Mutating a minibinder against a bacterial DUF4911 domain-containing protein

The binder covered a largely helical face of the DUF4911 domain-containing protein, where exposed aromatic and aliphatic side chains lay among charged ones, with strands and loops at the margins. The binder was a helical protein of 83 residues. All structures and binding outcomes here came from computer prediction, and none was measured in an experiment.

Target sequence: MSYCLYFQAHVKKESVWIVTSILRSCEHLAFDRNIDLPKSIFEFFVPADSVADFISLMDYFAKKELVFNLQQLPNRLLIEDV

Starting binder sequence: GKSIIKRIEKTLEILIKIDEIINEVLSPEELELFSKGNEEDFELMQEIIERIPKKLGPFDDEDKKEFEKFLKEFAYFIKKSFQ

This is the structural model for those sequences.
């Protein structure tokens, strides 16, 4: 049970650098990638052991109106060919 | 251990203040850079941010000093993330 969980969210476009900087400063929390530049949709790969911290942080970002519509989805790398 | 929120909330408040400044003083082209989230652009973003407090600020002198202190900490965070 060491697989990553998968999330997507909208990130406030003018504040993307805030979200990515904080996430990347937290070791082993998440790998993030912008997957839709016009809509500012990001994907996140989160180690299972870090999910509680990741969700807490993303909820805090949502309270600050930096992140919206956080969704857990089936892991794209496990079910899609790219 | 401490909650992740306690570890980052001061940093987030500082970043929000910086975000207000960059949206006032940067060109649309520079702002586009900050909205992409590309790792390869972080060094350029850091250079842009480091220049801001030397010229202008809607903030008083204490806020400018706090901003400069944060830039040093921010640079360490960014470099650590890319190693």
């Amino acid at each position: 049970m060491s697989y990553c969980l998968y999330f997507q969210a909208h990130v406030k476009k003018e504040s993307v650098w805030i979200v990515t900087s904080i996430l990347r400063s937290c070791e082993h929390l998440a790998f993030d990638r912008n997957i839709d530049l016009p809509k500012s949709i990001f994907e996140f790969f989160v180690p299972a052991d870090s999910v509680a911290d990741f969700i807490s942080l993303m909820d805090y970002f949502a309270k600050k109106e930096l992140v919206f519509n956080l969704q857990q989805l089936p892991n794209r790398l496990l079910i899609e060919d790219v | 251990g401490k909650s992740i929120i306690k570890r980052i909330e001061k940093t987030l408040e500082i970043l929000i203040k910086i975000d207000e400044i960059i949206n006032e003083v940067l060109s649309p082209e520079e702002l586009e850079l900050f909205s992409k989230g590309n790792e390869e652009d972080f060094e350029l973003m850091q250079e842009i941010i480091e220049r801001i407090p030397k010229k202008l600020g809607p903030f008083d002198d204490e806020d400018k000093k706090e901003f400069e202190k944060f830039l040093k900490e921010f640079a360490y965070f960014i470099k650590k993330s890319f190693q």

The binder's first helix ran across target Trp17, Ile18, Ile22, Leu57 and Tyr60, while its other helices and a loop reached Trp17, Arg24 and their neighbors. Each mutant was made from the baseline, the best design up to that point, and compared with it. Every mutation was in the binder.

The first mutant combined E9L and I22F, both in the first helix. Binder Glu9 had rested against target Tyr60, and binder Ile22 against target Trp17. This variant was predicted to bind far less tightly than the baseline. No reliable binding arrangement emerged, so the loss of charge could not be separated from the added bulk.

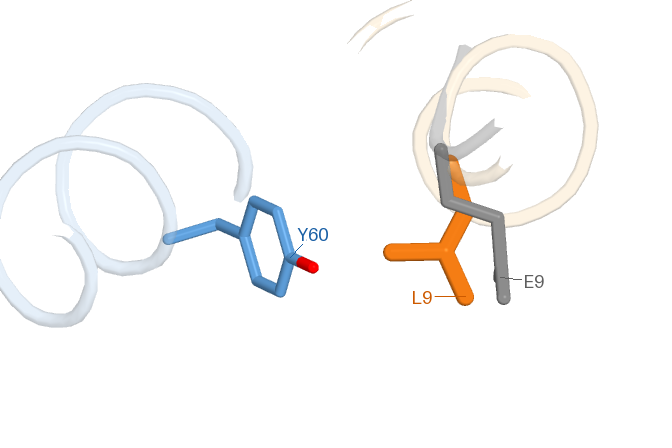
E9L beside target Tyr60, with the old side chain in gray, the new one in orange and target residues in blue. Dashes in these pictures mark polar contacts in a single prediction; the discussion ignores those that don't recur across predictions.

Next came L12I, L15M and F34L. In the first helix, Leu12 had touched target Ile22, Tyr60 and Phe61, and Leu15 target Trp17, Ile18 and Ile22. Phe34, in the second helix, had lain against target Trp17 and shared a backbone hydrogen bond with it. The computed affinity was far higher, and this mutant became the baseline. All three replacements kept their nonpolar partners, although the hydrogen bond disappeared, and binder Ile16, Phe67 and Phe77 gained contact with target Lys64, Trp17 and Glu27, respectively. Reshaped hydrophobic side chains probably seated the binder better, but no single mutation could be credited.

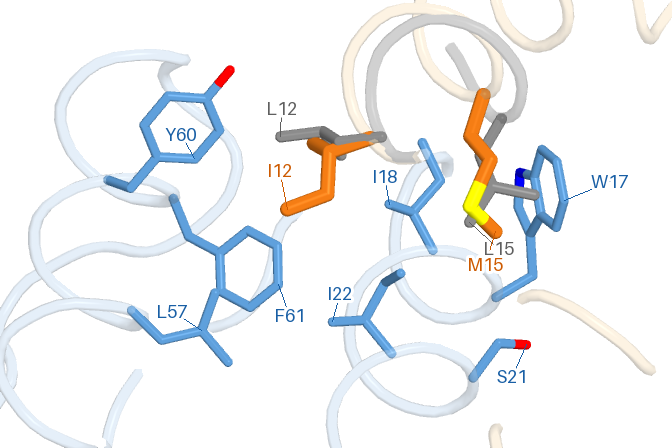
L12I and L15M among target Trp17, Ile18, Ile22, Tyr60 and Phe61.

E13D was paired with M45I. Glu13, in the first helix, had formed a hydrogen bond with target Tyr60 and a salt bridge with target Lys64, while Met45, in the third, had only grazed target Thr20. The prediction suggested weaker binding. Asp13 kept both polar interactions and Ile45 had no lasting partner, but binder Ile4 and Ile5 lost contacts. The shorter acid may have shifted the helix.

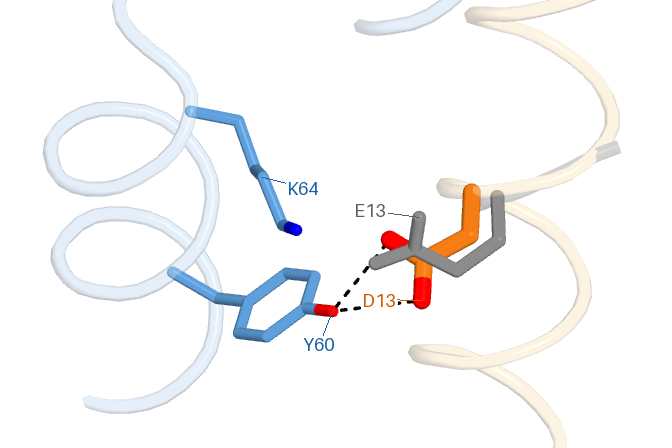
E13D with target Tyr60 and Lys64.

Another mutant carried I4R and E68L. Ile4, near the start of the first helix, had met target Cys26, Leu29 and Asp53, whereas Glu68, in the fourth, had made no regular contact. Predicted binding was much weaker. The model found no dependable complex, leaving the cause unclear.

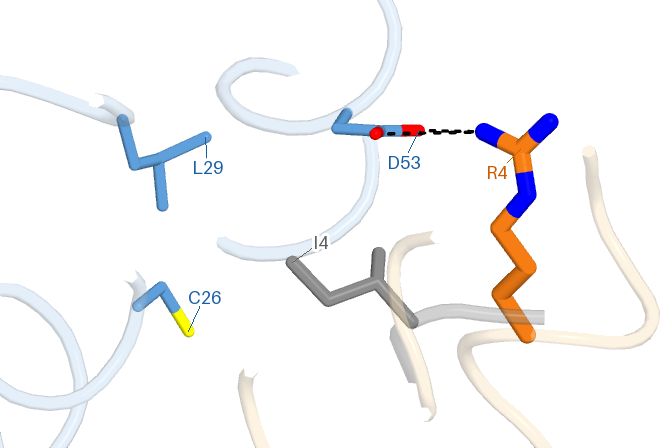
I4R near target Cys26, Leu29 and Asp53.

I18L and L34F changed two binder residues that leaned on target Trp17, the latter restoring the starting phenylalanine. The modelled affinity fell far below the baseline's. The binder's placement became uncertain. Since Phe34 had been accommodated in the starting design, Leu18 or the combination may have disturbed the fit around the tryptophan.

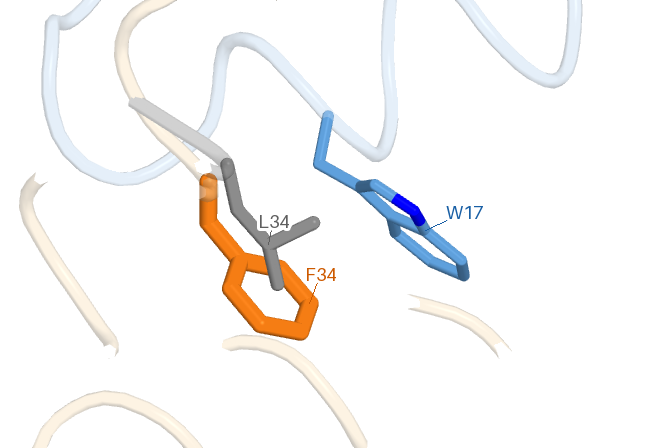
L34F beside target Trp17.

K36L and G37P altered the end of the second helix and the following loop. Lys36 had touched target Leu37 and made a backbone hydrogen bond to target Asn34, and Gly37 had made one to target Arg24. This mutant was expected to bind far less tightly. No convincing complex formed. Proline restricts the backbone and lacks an amide hydrogen, which may have suited this turn poorly.

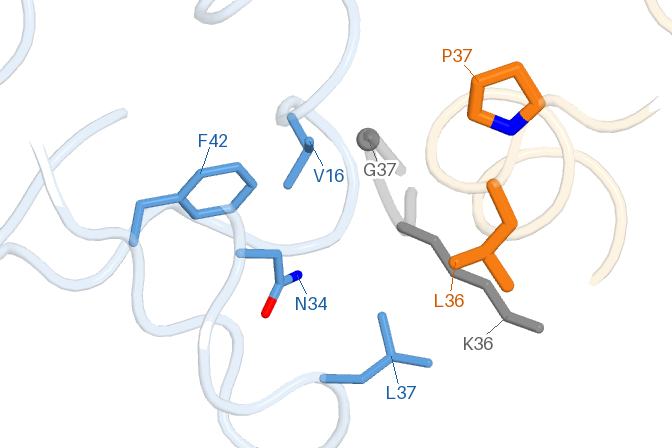
K36L and G37P near target Val16, Asn34, Leu37 and Phe42.

M45A trimmed the methionine that skimmed target Thr20, and F77Y added a hydroxyl to a fourth-helix ring lying against target Ser25 and Glu27. Binding was predicted to be about as tight as before, and the baseline stayed. Tyr77 kept the same partners and Ala45 made no persistent contact, suggesting that neither the methionine nor the hydroxyl mattered much.

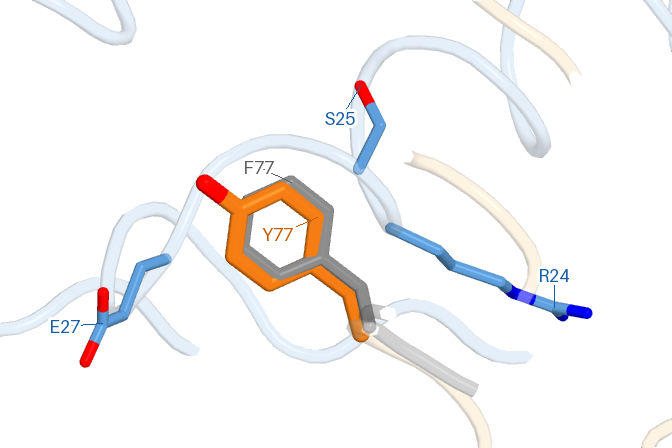
F77Y with target Arg24, Ser25 and Glu27.

I5M was then combined with G37P and M45I. Ile5, in the first helix, had lain across target Ser56, Leu57 and Tyr60, Gly37 had bonded to target Arg24, and Met45 had brushed target Thr20. The computed affinity was far lower. Again the binder could not be placed reliably, and the loop proline was a plausible but unproven cause.

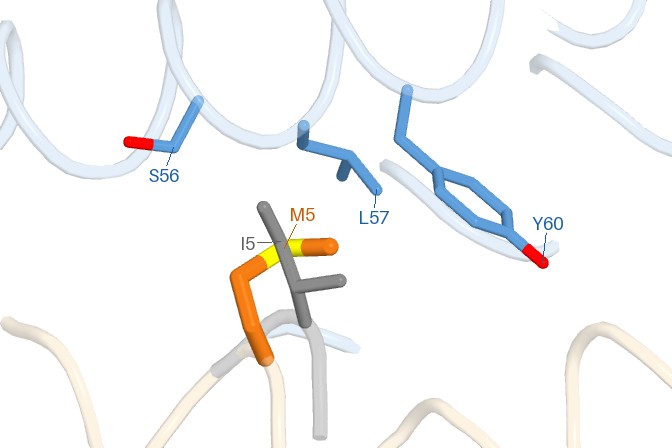
I5M near target Ser56, Leu57 and Tyr60.

E9M, M15L and K80R followed. Glu9 had touched target Tyr60, Met15 had spanned target Trp17, Ile18 and Ile22, and Lys80, in the fourth helix, had formed a salt bridge with target Glu27. The prediction pointed to much weaker binding. Met9 and Arg80 held no stable contacts, Leu15 missed the tryptophan, and binder Ile4, Ile5 and Ile8 each lost a partner. The first helix seemed to have loosened.

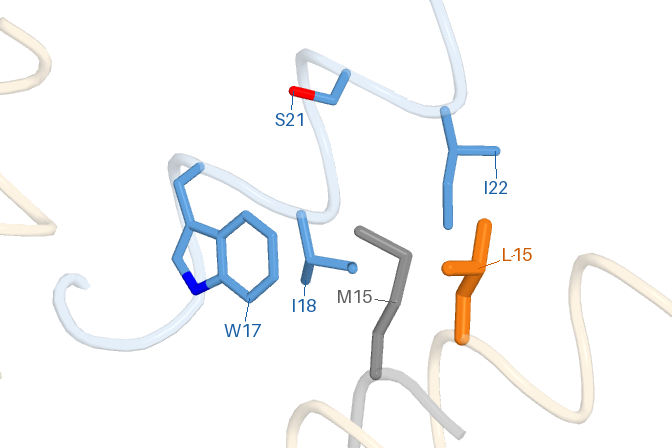
M15L among target Trp17, Ile18, Ser21 and Ile22.

E13D and M45I returned with L71W. Glu13 had bonded to target Tyr60 and Lys64, Met45 had grazed target Thr20, and Leu71, in the fourth helix, had lacked a regular partner. Predicted binding roughly matched the baseline, which was retained. Asp13 again kept its bonds, while Trp71 reached target Ser21, Ile22 and Ser25. Because the other two mutations had scored worse without it, the large ring probably made up the deficit.

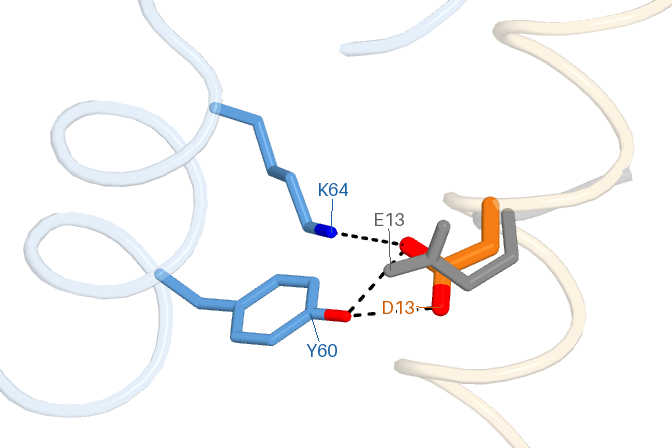
E13D alongside target Tyr60 and Lys64.

I8L and D19N both lay in the first helix. Ile8 had touched target Leu57, and Asp19 had hydrogen-bonded to target Ser15 and Trp17 while resting on target Ile18. The modelled affinity was higher, and this mutant became the baseline. Leu8 additionally reached target Ile22. Asn19 kept the tryptophan bond and exchanged the serine for the backbone of target Glu14. An amide can donate a hydrogen bond to a backbone carbonyl, as a carboxylate cannot, so either this or the fuller nonpolar contact may have helped.

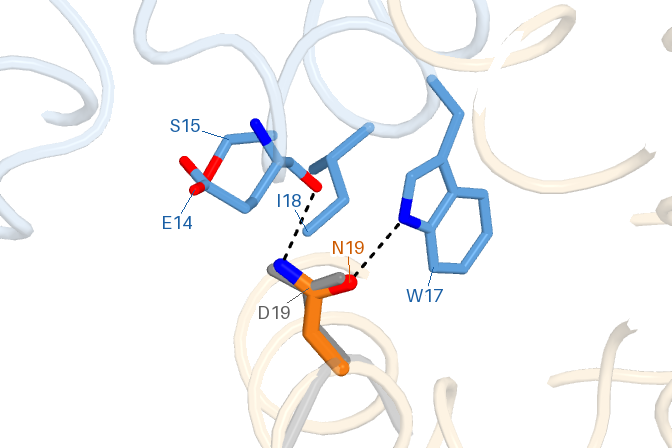
D19N with target Glu14, Ser15, Trp17 and Ile18.

The next mutant joined I5M, S35G and M45I. Ile5 had covered target Ser56, Leu57 and Tyr60, Ser35 in the second helix had met target Lys13, and Met45 had skimmed target Thr20. It was expected to bind far less tightly. Met5 retained only Leu57, Gly35 made just glancing contacts, and binder Ile4 lost its partners. Glycine may have made the second helix less stable.

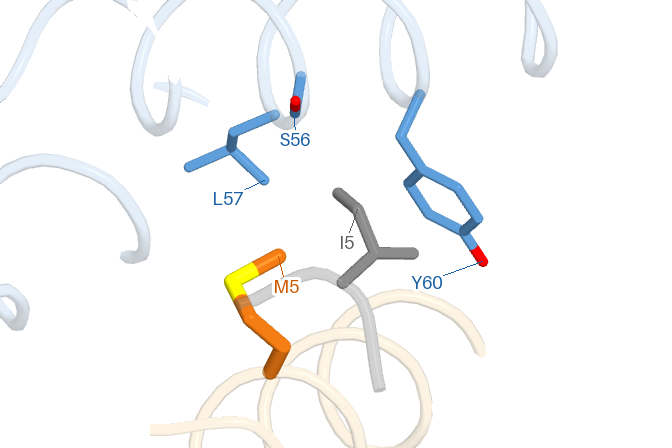
I5M beside target Ser56, Leu57 and Tyr60.

I12W came with F42D and M45Q. Ile12 had sat among target Ile22, Tyr60 and Phe61, and in the third helix binder Phe42 had lain against target Arg24, with Met45 near target Thr20. The computed affinity was far lower. The binder shifted, Trp12 left Ile22 and Phe61 for target Ile18, Lys64 and Leu66, and Asp42 formed no lasting contact despite its opposite charge to arginine. Tryptophan was probably too large for the original site.

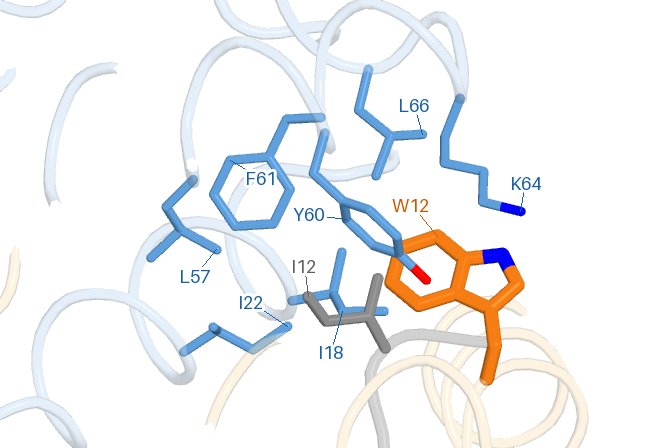
I12W among target Ile18, Ile22, Tyr60, Phe61, Lys64 and Leu66.

I4R and I5M were tried together. Ile4 had touched target Leu29 and Asp53, and Ile5 target Ser56, Leu57 and Tyr60. The prediction suggested about equal binding, so the baseline stayed. Arg4 formed a salt bridge with Asp53, and Met5 kept Leu57 and Tyr60. This end of the helix apparently could trade nonpolar contact for a charge pair, which argued against blaming either mutation alone for earlier losses.

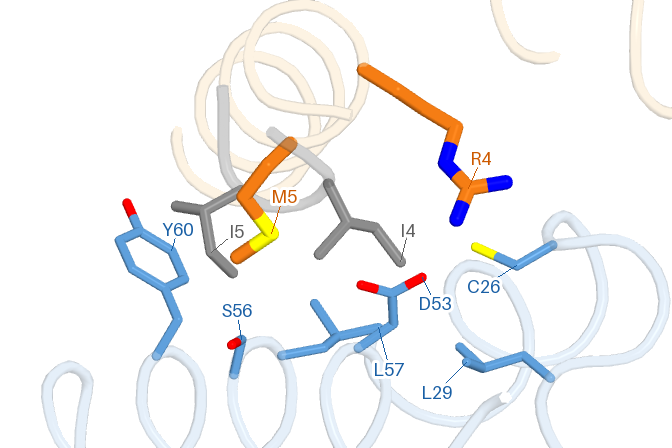
I4R and I5M near target Leu29, Asp53, Leu57 and Tyr60.

I12G, N19Q and K36Q changed three separate contact points. Ile12 had nestled against target Ile22, Tyr60 and Phe61, Asn19 had bonded to target Glu14 and Trp17, and Lys36 had met target Asn34 and Leu37. Predicted binding was much weaker. No trustworthy complex remained. Glycine would leave a hydrophobic gap and destabilize the helix, although the glutamines could also have contributed.

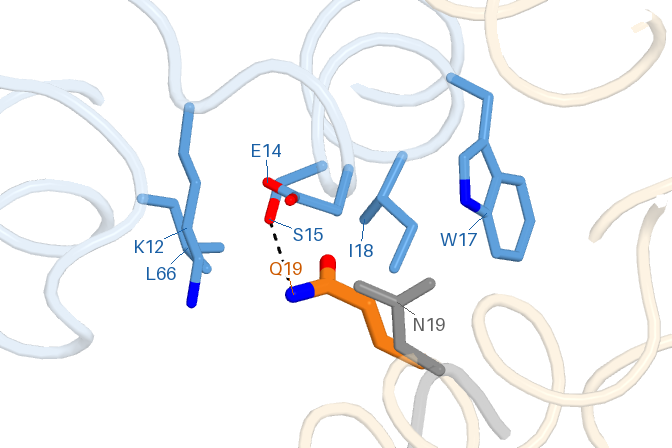
N19Q near target Glu14, Ser15, Trp17 and Ile18.

E9H, E13T and E39A removed three acids. Glu9 had touched target Tyr60, Glu13 had bonded to target Tyr60 and Lys64, and Glu39, in the loop, had rested on target Phe31. The modelled affinity dropped sharply. His9 still met the tyrosine, but Thr13 lost both bonds, Ala39 only brushed target Arg24, and several binder residues left target Trp17. Losing the salt bridge was likely part of the cost.

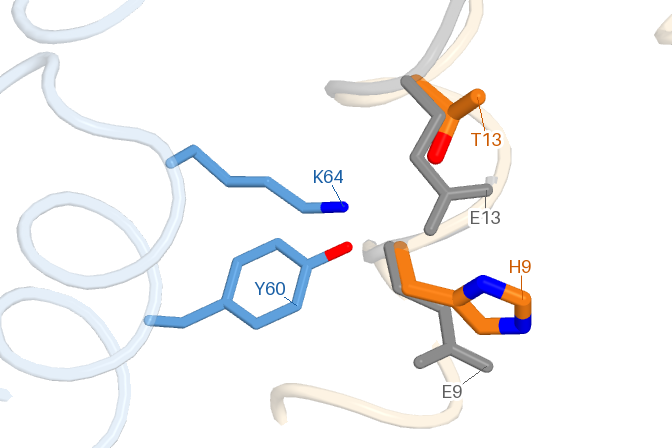
E9H and E13T with target Tyr60 and Lys64.

G37P and F42Y changed two binder residues that contacted target Arg24, through the backbone and the ring respectively. This mutant was expected to bind less tightly. Pro37 touched target Val16 and Thr20, and Tyr42 added a hydrogen bond to the arginine, but the backbone bonds at binder positions 36 and 37 were gone. The new contacts apparently did not compensate for them.

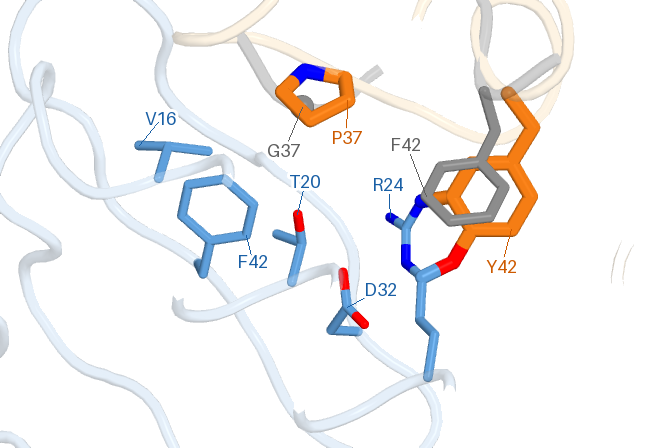
G37P and F42Y near target Val16, Thr20 and Arg24.

E9F and E39L put hydrophobic residues in place of the glutamates touching target Tyr60 and Phe31. The computed affinity was far lower. Phe9 stayed on the tyrosine and Leu39 moved to target Arg24, while binder Ile4 and Ile5 lost contacts. The acids may have suited these sites because target Lys64 and Arg24 were nearby, though the contacts did not establish this.

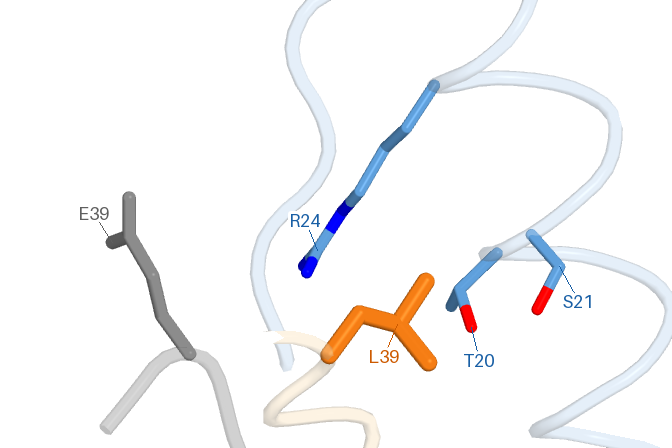
E39L near target Thr20, Ser21 and Arg24, with the old binder laid onto the new pose.

I5M, G37P and E39L were also combined. Ile5 had touched target Ser56, Leu57 and Tyr60, Gly37 had bonded to target Arg24, and Glu39 had met target Phe31. The prediction indicated much weaker binding. Met5 kept all its partners, but Pro37 only grazed the arginine, Leu39 had no steady partner, and binder Lys36 lost its bond to target Asn34. The damage seemed to center on the loop.

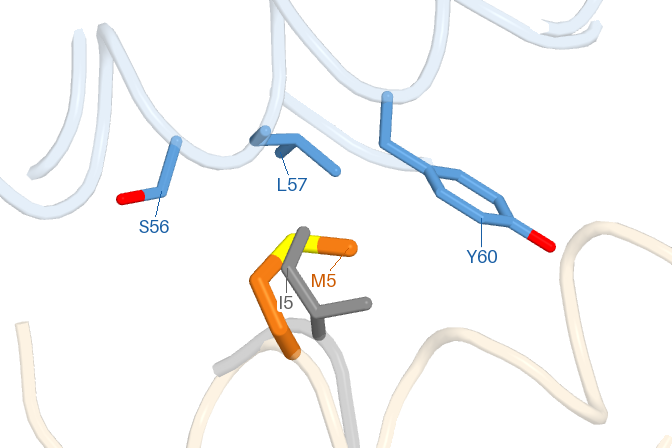
I5M against target Ser56, Leu57 and Tyr60.

The best design overall carried I8L, L12I, L15M, D19N and F34L. It had a confidently modelled interface and was predicted to bind far better than the start.

Final binder sequence: GKSIIKRLEKTIEIMIKINEIINEVLSPEELELLSKGNEEDFELMQEIIERIPKKLGPFDDEDKKEFEKFLKEFAYFIKKSFQ

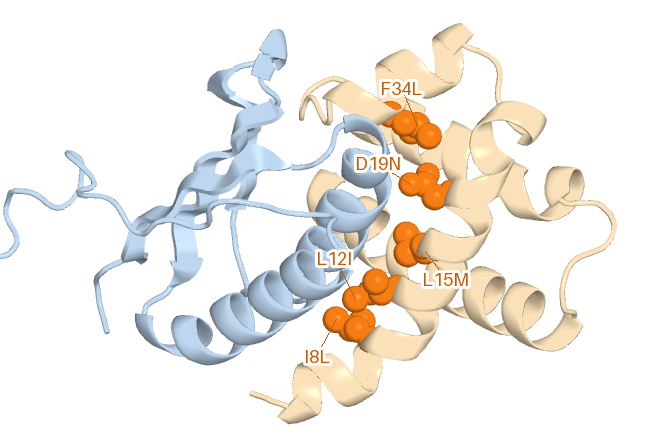
The whole final complex, with the target in pale blue, the binder in pale orange and side chains that differ from the start as orange spheres.

For this target, the predictions favored medium-sized hydrophobic side chains along the binder's first helix: Ile5, Leu8, Ile12 and Met15 over target Trp17, Ile18, Ile22, Leu57, Tyr60 and Phe61. They favored surrounding target Trp17 with binder Ile18, Ile22, Leu34, Ile49, Ile52 and Phe67, with Asn19 supplying hydrogen bonds. Aromatic rings at binder positions 42, 70, 74 and 77 covered the stretch from target Ser21 to Glu27, and an acid at position 13 paired with target Lys64. Binder positions 4, 5, 45 and 77 tolerated some change.

The predictions disfavored mutants that put glycine or tryptophan at binder position 12, introduced proline in place of loop Gly37, or replaced Glu9 or Glu39. Those mutations always came with others, so the individual blame remained uncertain. Overall, the modelled target favored a close hydrophobic fit with its polar border and the loop's backbone hydrogen bonds left intact.